The starting design is an antibody Fv, modelled against the UPF0102 protein Csp1_11480 from Corynebacterium. The effects described here are computed from predicted structures, not measured, and real binding may differ.

Target: MDHHTATHSRNLRKVGASGEDTAAAWFTGRGYELLCRNYFTLRGEIDIILRTPESDPDHPALVFVEVKWRLDDRYGRGAEAVTPVKLAAMRHAAVRWLAENPRERTETLRFDVLDITEKEITHYEGVGEW

Starting design: VH: EVQLVQSGAEVKKPGASVKVSCKASGYTFTDYGIYWVRQAPGQGLEWIGEINPKSGYKNFNEKFKSRATLTVDTSTSTAYLELSSLRSEDTAVYYCARRGSDGYWGQGTLVTVSS VL: DIQMTQSPSSLSASVGDRVTITCKASQNIYEYLAWFQQKPGKAPKGLIYSASSLQSGVPSRFSGSGSGTDFTLTISSLQPEDFATYYCQQKFNIPHTFGQGTKVEIK

Backbone model:
Amino acid sequence: MDHHTATHSRNLRKVGASGEDTAAAWFTGRGYELLCRNYFTLRGEIDIILRTPESDPDHPALVFVEVKWRLDDRYGRGAEAVTPVKLAAMRHAAVRWLAENPRERTETLRFDVLDITEKEITHYEGVGEW
Amino acid sequence: EVQLVQSGAEVKKPGASVKVSCKASGYTFTDYGIYWVRQAPGQGLEWIGEINPKSGYKNFNEKFKSRATLTVDTSTSTAYLELSSLRSEDTAVYYCARRGSDGYWGQGTLVTVSS
Amino acid sequence: DIQMTQSPSSLSASVGDRVTITCKASQNIYEYLAWFQQKPGKAPKGLIYSASSLQSGVPSRFSGSGSGTDFTLTISSLQPEDFATYYCQQKFNIPHTFGQGTKVEIK
């Protein structure tokens, strides 16, 4: 489902778009290879898909990232843990992306969260199991 | 008023473990992350790790990852740092702090490791 | 890990002096830089966040500047209560490392 123009919310779109640009730069600056941004399916979405650098102990791995970007440091303003429902949706999208990109498949697949505020960036590796 | 109150000073022998508590009050405990920092006598600040009390997500400085455990008890609004296999180099004041713009810190807990 | 290097390690100054402390990051951290003040026997206190934004309740004589890798904390007119050790901290990537500190002493 192509919703780049249809999913606009004035405040949420601004935060999300800026946060995703920051996340992409954050990962590529650490040697990750950017493979895809804003991958959408009917069943779920993934903000960023990357391949690990050799310095990552899981390398070679594909990393499917949820980007959380908030103006506020409070977790309760929409910056929560990735729920089991959200993880399941991300897994469905990841499986579909892998079917479309079989040459990119690695033995290790990982879901990460990048939590971005105006003050700090926190990277959570391997949230939830496959 | 936001407060982080830590447990009292500890004296430990090498090889032992220590568990430092950090009780939060004056705010909703699960709304903010807690991070831990230590400071050896006469030295600078060293980031140990952090925990998100809502999700349970954790991060560690790799230096401590094999020996440090971070937990929370949301029913008591308390965060814990446990450090195992203690060495004399672990002698330090251990601080908890709340993530965010307010920068609230506990008073520190001196852990002394000596034979 | 991102290394944070402060200069100088210590300095002596008089009340009323302009004091400048620098902090260099080993890689681009954009504006994800905080400054802290620590007095003996006390926990650190946040002064500056996001490189240049003043924490609430911090006197306006404190200011921060810089981006990328080079950052500066300035005290425009040093007061008796400002004799302390100052630390920078990067908040761009874990571990959120600190600089080694700058001790500001009375001359």
């Amino acid at each position: 489902m192509d919703h780049h123009t249809a999913t606009h919310s004035r405040n949420l779109r601004k935060v999300g778009a800026s946060g995703e640009d920051t996340a992409a730069a954050w990962f590529t600056g650490r040697g990750y290879e950017l493979l895809c941004r804003n991958y959408f399916t009917l069943r779920g979405e993934i903000d960023i898909i990357l391949r690990t650098p050799e310095s990552d102990p899981d390398h070679p791995a594909l990393v499917f990232v949820e980007v959380k970007w908030r103006l506020d440091d409070r977790y309760g303003r929409g910056a929560e843990a990735v729920t089991p429902v959200k993880l399941a949706a991300m897994r469905h999208a990841a499986v579909r992306w892998l079917a479309e990109n079989p040459r990119e498949r690695t033995e290790t697949l990982r879901f990460d969260v990048l939590d971005i505020t105006e003050k700090e960036i926190t990277h959570y590796e391997g949230v939830g199991e496959w | 008023e936001v407060q982080l109150v830590q447990s009292g000073a500890e004296v430990k022998k090498p090889g032992a473990s220590v568990k430092v508590s950090c009780k939060a009050s004056g705010y909703t405990f699960t709304d903010y992350g807690i991070y831990w920092v230590r400071q050896a006598p006469g030295q600078g600040l060293e980031w140990i790790g952090e925990i998100n009390p809502k999700s349970g997500y954790k991060n560690f400085n790799e230096k401590f990852k094999s020996r440090a455990t971070l937990t929370v008890d949301t029913s008591t609004s308390t965060a814990y740092l446990e450090l195992s296999s203690l060495r004399s180099e672990d002698t330090a004041v251990y601080y908890c702090a709340r993530r965010g713009s307010d920068g609230y810190w506990g008073q520190g807990t001196l852990v002394t490791v000596s034979s | 890990d991102i290394q944070m290097t402060q200069s100088p390690s210590s300095l002596s100054a008089s009340v009323g002096d302009r004091v400048t402390i620098t902090c260099k990051a080993s890689q681009n951290i954009y504006e994800y830089l905080a400054w802290f003040q620590q007095k003996p026997g006390k926990a650190p206190k946040g002064l500056i966040y996001s490189a240049s934004s003043l924490q609430s309740g911090v006197p306006s004589r404190f200011s921060g500047s810089g981006s990328g890798t080079d950052f500066t904390l300035t005290i425009s007119s040093l007061q008796p209560e400002d004799f302390a050790t100052y630390y920078c901290q990067q908040k761009f990537n874990i571990p959120h490392t600190f600089g080694q500190g700058t001790k500001v002493e009375i001359k």

Binder residues carry H: (heavy chain) or L: (light chain), and unprefixed residues belong to the target. Numbering is sequential along each chain.

Heavy CDR1 and CDR2 lie along the target loop from R74 to V82, with CDR2 also reaching Y124. In CDR3, H:R99 forms salt bridges with D115 and E120. The light chain covers T117 to I121 and the helix bearing W26. Each candidate is compared with the reference, the best design so far.

## Candidate 1

With H:G100D, L:Y32Q and L:N93D, predicted affinity falls sharply. No reliable pose emerges. The edits remove a light CDR1 ring that rests on K119, E120 and I121, and introduce acids near E120 and W26, but their effects cannot be separated.

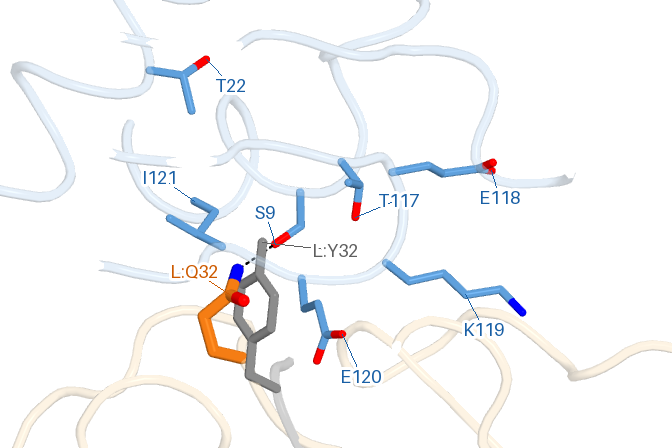
L:Y32Q near T117 to I121, with the old side chain gray, the new one orange and target residues blue. In every panel, a dashed line is a polar contact in that particular model; the discussion ignores those that don't recur across predictions.

## Candidate 2

H:T30R, H:S101R and L:F92Y together score far below the reference. The arginines replace small residues that only graze the target, while the tyrosine adds a hydroxyl to a ring lying against W26 and I121. Without a dependable pose, the cause stays open.

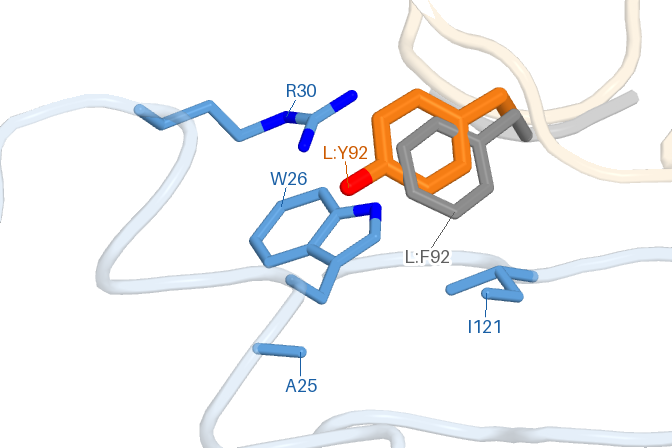
L:F92Y overlaid on the reference pose, near W26, R30 and I121.

## Candidate 3

H:R99Y with L:N93W is predicted to diminish binding greatly. The model cannot place this variant confidently. Tyrosine cannot replace the arginine's salt bridges to D115 and E120, a plausible cause, although tryptophan might also crowd W26 and R30.

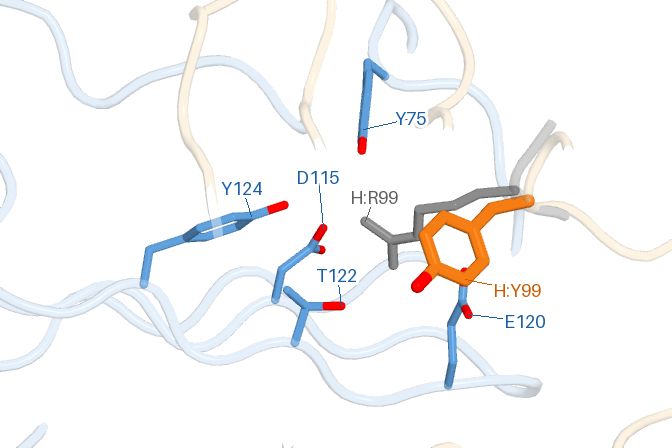
H:R99Y overlaid on the reference pose, near D115, E120 and T122.

## Candidate 4

H:P53I, H:S101L and L:Y30S score above the reference, and all are carried forward. The contacts do not explain why. H:I53 gives up the proline's packing on Y75, H:L101 brushes K119 instead of D73, and L:S30 loses a faint touch on A25. H:R99 also loses its hydrogen bond to Y75.

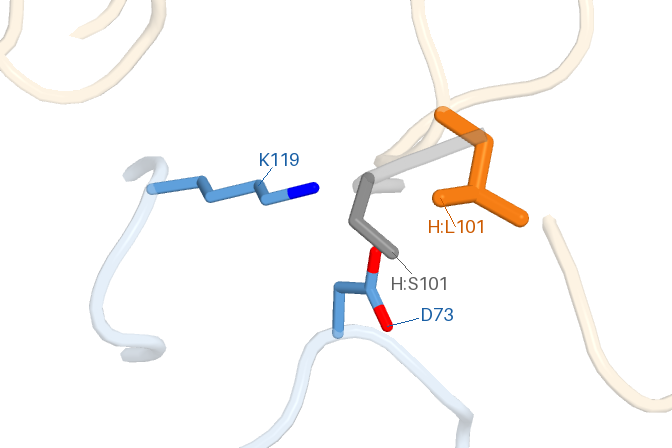
H:S101L near D73 and K119.

## Candidate 5

With H:G100D and L:S30W, the modelled interaction gets stronger, and both edits join the reference. Where serine made no lasting contact, the light CDR1 tryptophan packs against S9, T22, A25, W26 and I121, a largely nonpolar patch suited to a broad ring. H:D100 keeps glycine's backbone hydrogen bond to K119 and adds one to T117, despite sitting near the like-charged E120. Either edit could supply the gain.

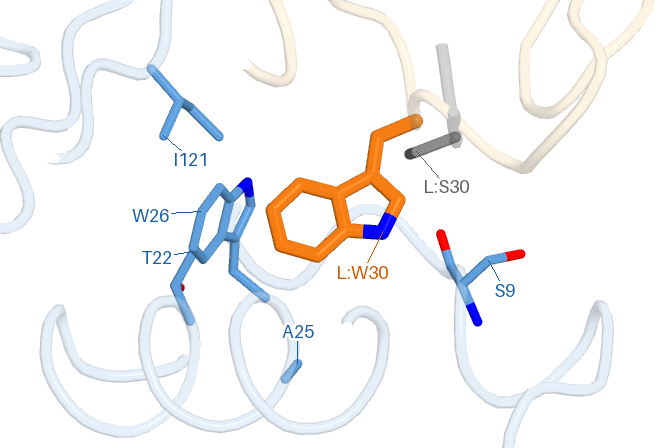
L:S30W near T22, A25, W26 and I121.

## Candidate 6

H:Y57F and L:Y32F score about level with the reference, which stays. Removing the hydroxyls costs hydrogen bonds to the backbones of V82 and T117. However, H:F57 still packs on Y124 and V127, and L:F32 on K119, E120 and I121, suggesting that the rings matter more than their hydroxyls.

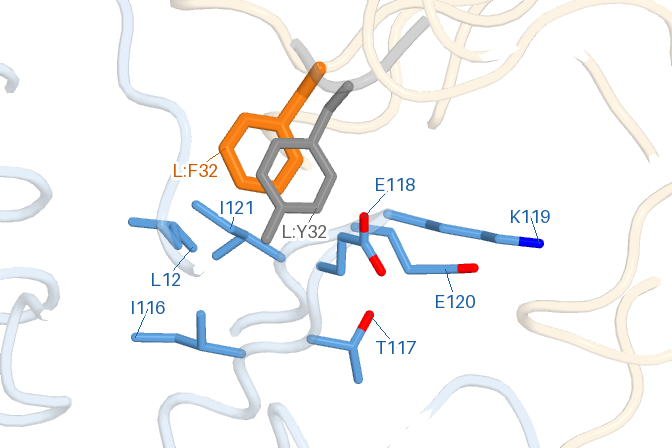
L:Y32F near T117, K119, E120 and I121.

## Candidate 7

The combination of H:Y32H, H:N59F and H:D100I is far inferior by the score. No trustworthy pose results. The edits alter a ring touching Y75 and remove polar side chains that bond to the H123 backbone and T117. Any of these could be responsible.

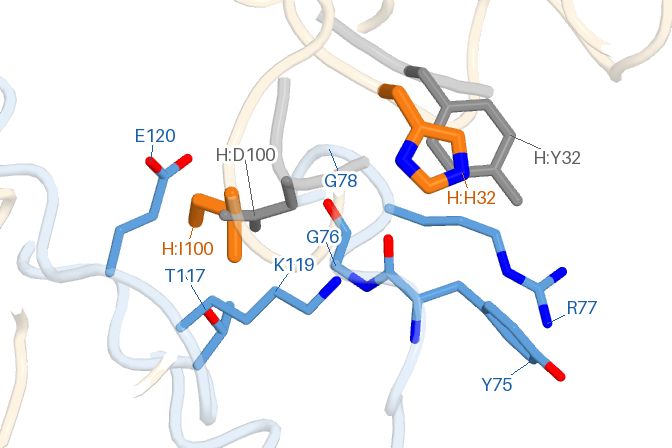
H:D100I and H:Y32H overlaid on the reference pose, near Y75, T117 and E120.

## Candidate 8

L:H96R alone is predicted to boost binding and enters the reference. Like histidine, this light CDR3 arginine hydrogen-bonds to the I121 backbone, but it also bonds to T122. Its longer reach and multiple donors probably suit this strand. Its charge may complement nearby E120, though no salt bridge between them appears in this pose.

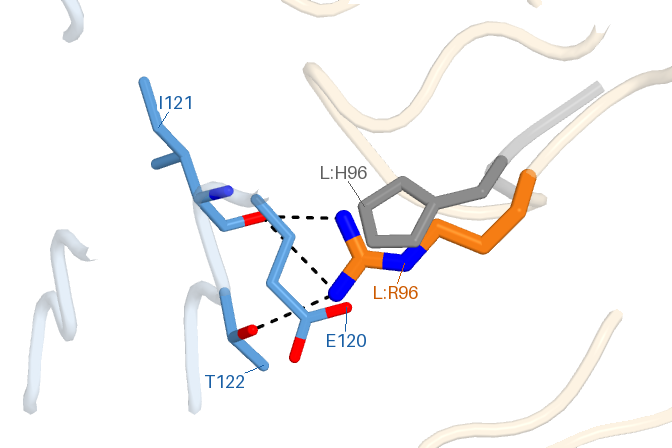
L:H96R near E120, I121 and T122.

## Candidate 9

Predicted affinity falls with L:W30Y, so tryptophan stays. Tyrosine fails to hold the contacts with T22, A25, W26 and I121, and neighbouring L:Y32 loses the packing and hydrogen bond it now has with R13. Aromatic character alone seems insufficient: the patch appears to need the larger indole ring.

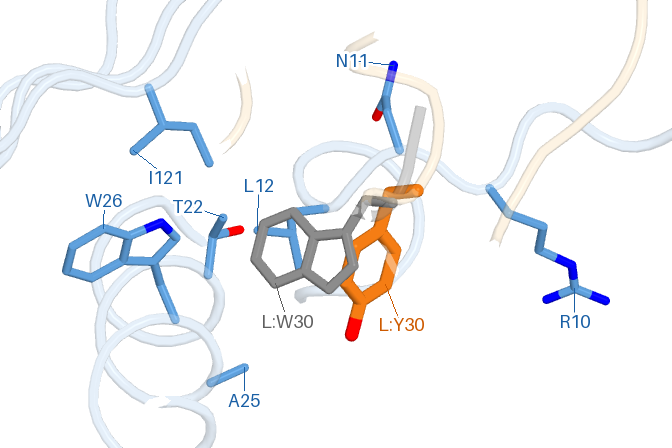
L:W30Y near T22, A25, W26 and I121.

## Candidate 10

L:Y32R makes the modelled interaction much weaker, leaving no reliable pose. Tyrosine lies against R13, K119, E120 and I121 and bonds to R13 and the T117 backbone. Arginine probably loses that flat packing surface while bringing positive charge close to R13 and K119. This fits the earlier tolerance of phenylalanine.

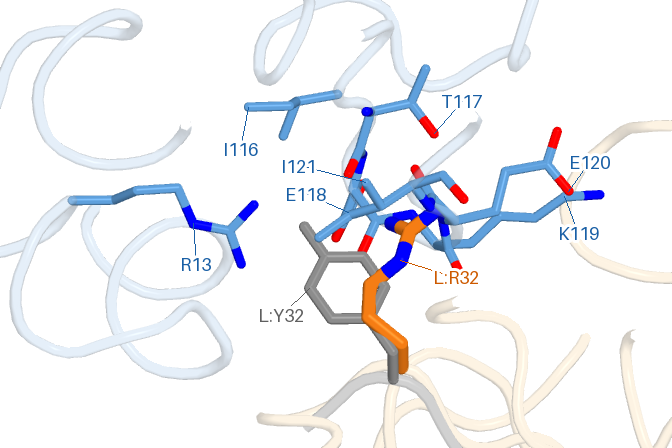
L:Y32R overlaid on the reference pose, near R13, K119, E120 and I121.

## Candidate 11

H:D31I, H:Y57K and L:S53R score far below the reference. H:K57 still touches Y124 but loses A81, V127 and the bond to V82, as might be expected of a charged chain replacing a ring on nonpolar surface. H:I31 keeps R77 but drops the backbone bond to G78. A new salt bridge from L:R53 to E118 does not rescue the combination.

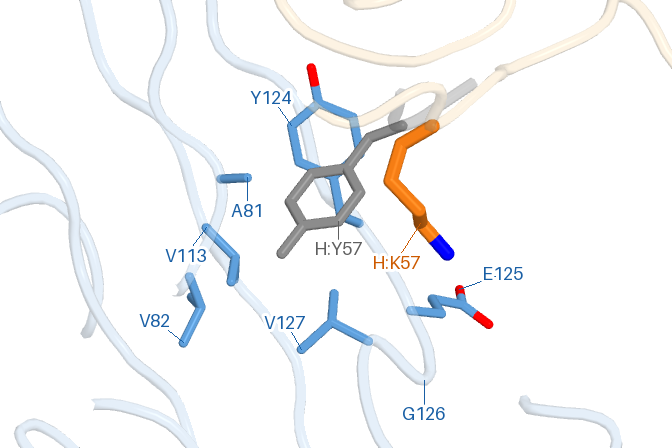
H:Y57K near A81, V82, Y124 and V127.

## Candidate 12

With H:N52I and L:W30I, predicted affinity drops steeply. H:I52 trades a hydrogen bond to the A79 backbone for packing on G78 and Y124, while H:D31 and H:K54 lose their bonds to G78. L:I30 makes no stable contact, suggesting that hydrophobicity without reach is not enough. Both edits may contribute.

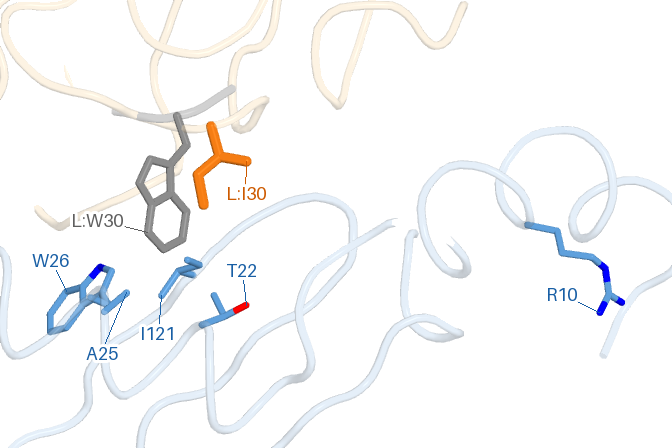
L:W30I near T22, A25, W26 and I121.

## Candidate 13

H:D100Y leaves predicted binding essentially unchanged and is not adopted. By now the aspartate's only steady contact is its backbone bond to K119. Tyrosine keeps this, packs on R77, G78, T117 and E120, and bonds to the R77 backbone. Losses elsewhere, including H:Y32 on Y75 and H:K54 to G78, may cancel those gains.

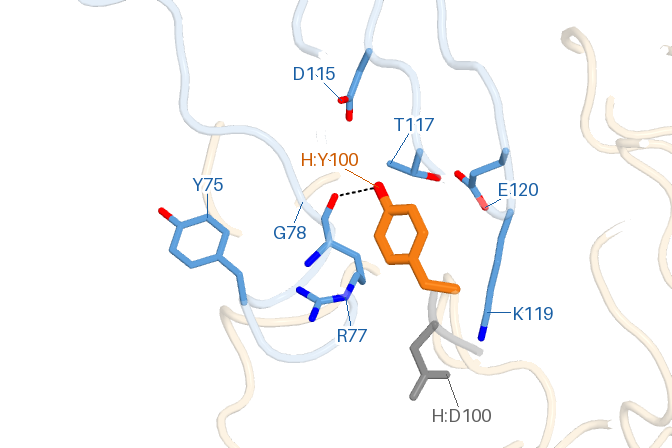
H:D100Y near R77, G78, K119 and E120.

## Candidate 14

H:S55I, H:D100W and L:Y49S are together inferior by the score. H:I55 extends its packing from A81 to E80, and H:W100 retains the K119 bond while engaging R77 and E120. However, the framework serine L:S49 loses E118, and H:Y32 loses Y75 and R77. The added bulk may unsettle the fit to that loop, but no edit is isolated.

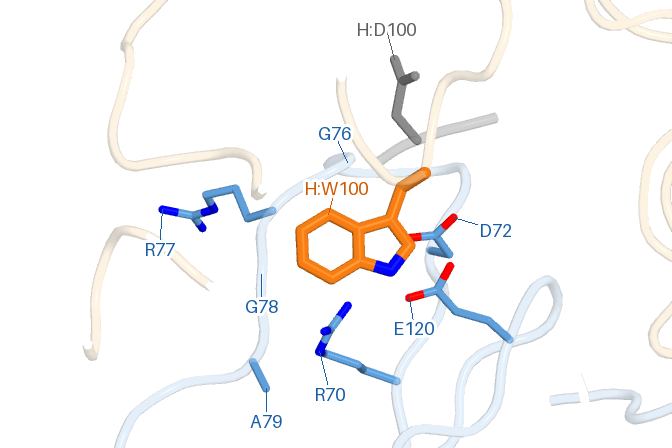
H:D100W near R77, G78 and E120.

## Candidate 15

H:N52W with L:K91W is predicted to diminish binding severely. The model finds no convincing pose. H:N52 normally bonds to the A79 backbone, while L:K91 lies on E120 and pairs backbone to backbone with I121. A bulky indole could disrupt either close approach.

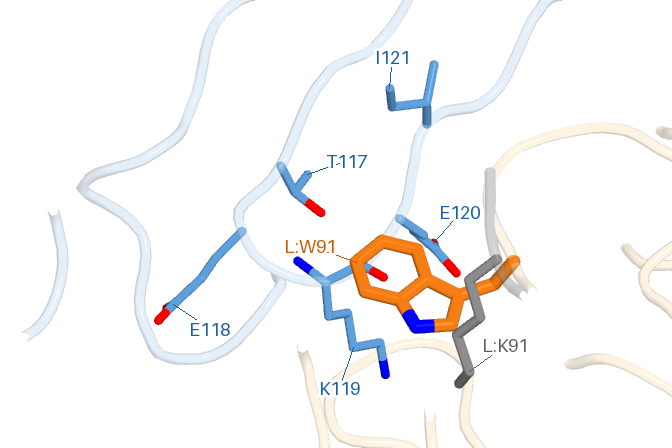
L:K91W overlaid on the reference pose, near K119, E120 and I121.

## Candidate 16

L:S50L with L:K91W makes the modelled interaction far weaker, again without a reliable pose. Leucine lacks the hydroxyl with which this light CDR2 serine can bond to the E118 backbone. L:K91W is shared with the previous candidate, making it a suspect, though it is never tested alone.

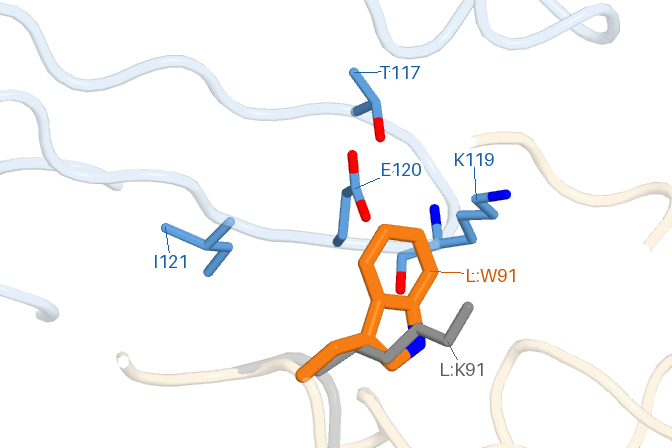
L:K91W overlaid on the reference pose, near T117, E120 and I121.

## What the predictions favor

The best design is candidate 8, which carries H:P53I, H:G100D, H:S101L, L:Y30W and L:H96R. It scores far above the start, with a confidently predicted interface.

Its sequence: VH: EVQLVQSGAEVKKPGASVKVSCKASGYTFTDYGIYWVRQAPGQGLEWIGEINIKSGYKNFNEKFKSRATLTVDTSTSTAYLELSSLRSEDTAVYYCARRDLDGYWGQGTLVTVSS VL: DIQMTQSPSSLSASVGDRVTITCKASQNIWEYLAWFQQKPGKAPKGLIYSASSLQSGVPSRFSGSGSGTDFTLTISSLQPEDFATYYCQQKFNIPRTFGQGTKVEIK

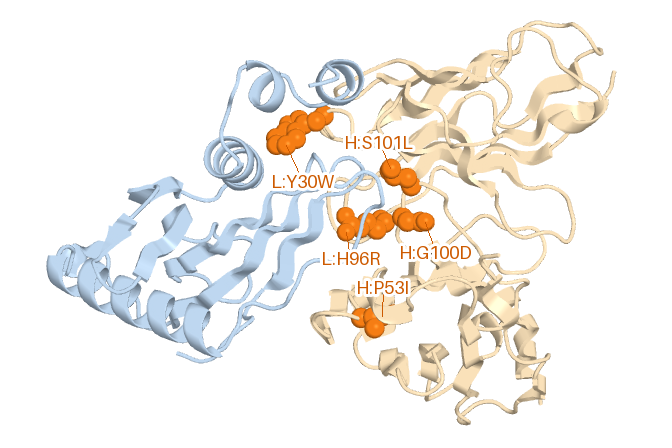
The whole complex, with the target pale blue, the binder pale orange and side chains changed from the start as orange spheres.

The predictions favor tryptophan at L:W30 to cover T22, A25, W26 and I121, an aromatic ring at L:Y32 against K119 to I121, and arginine at L:R96 to bond with I121 and T122. Single edits support these choices. H:D100 is more permissive, accepting tyrosine with its backbone bond intact.

Combined edits suggest, less firmly, keeping the positive charge of H:R99 beside E120, a ring at H:Y57 over Y124 and V127, and L:K91 along E120 and I121. Small polar side chains at H:N52, H:N59 and L:S50 suit the target's exposed backbone.

The changes to avoid are shrinking L:W30, placing positive charge at L:Y32, and probably swapping those polar anchors for bulky nonpolar groups. Extra contacts alone do not ensure better predicted binding when neighbouring ones are lost.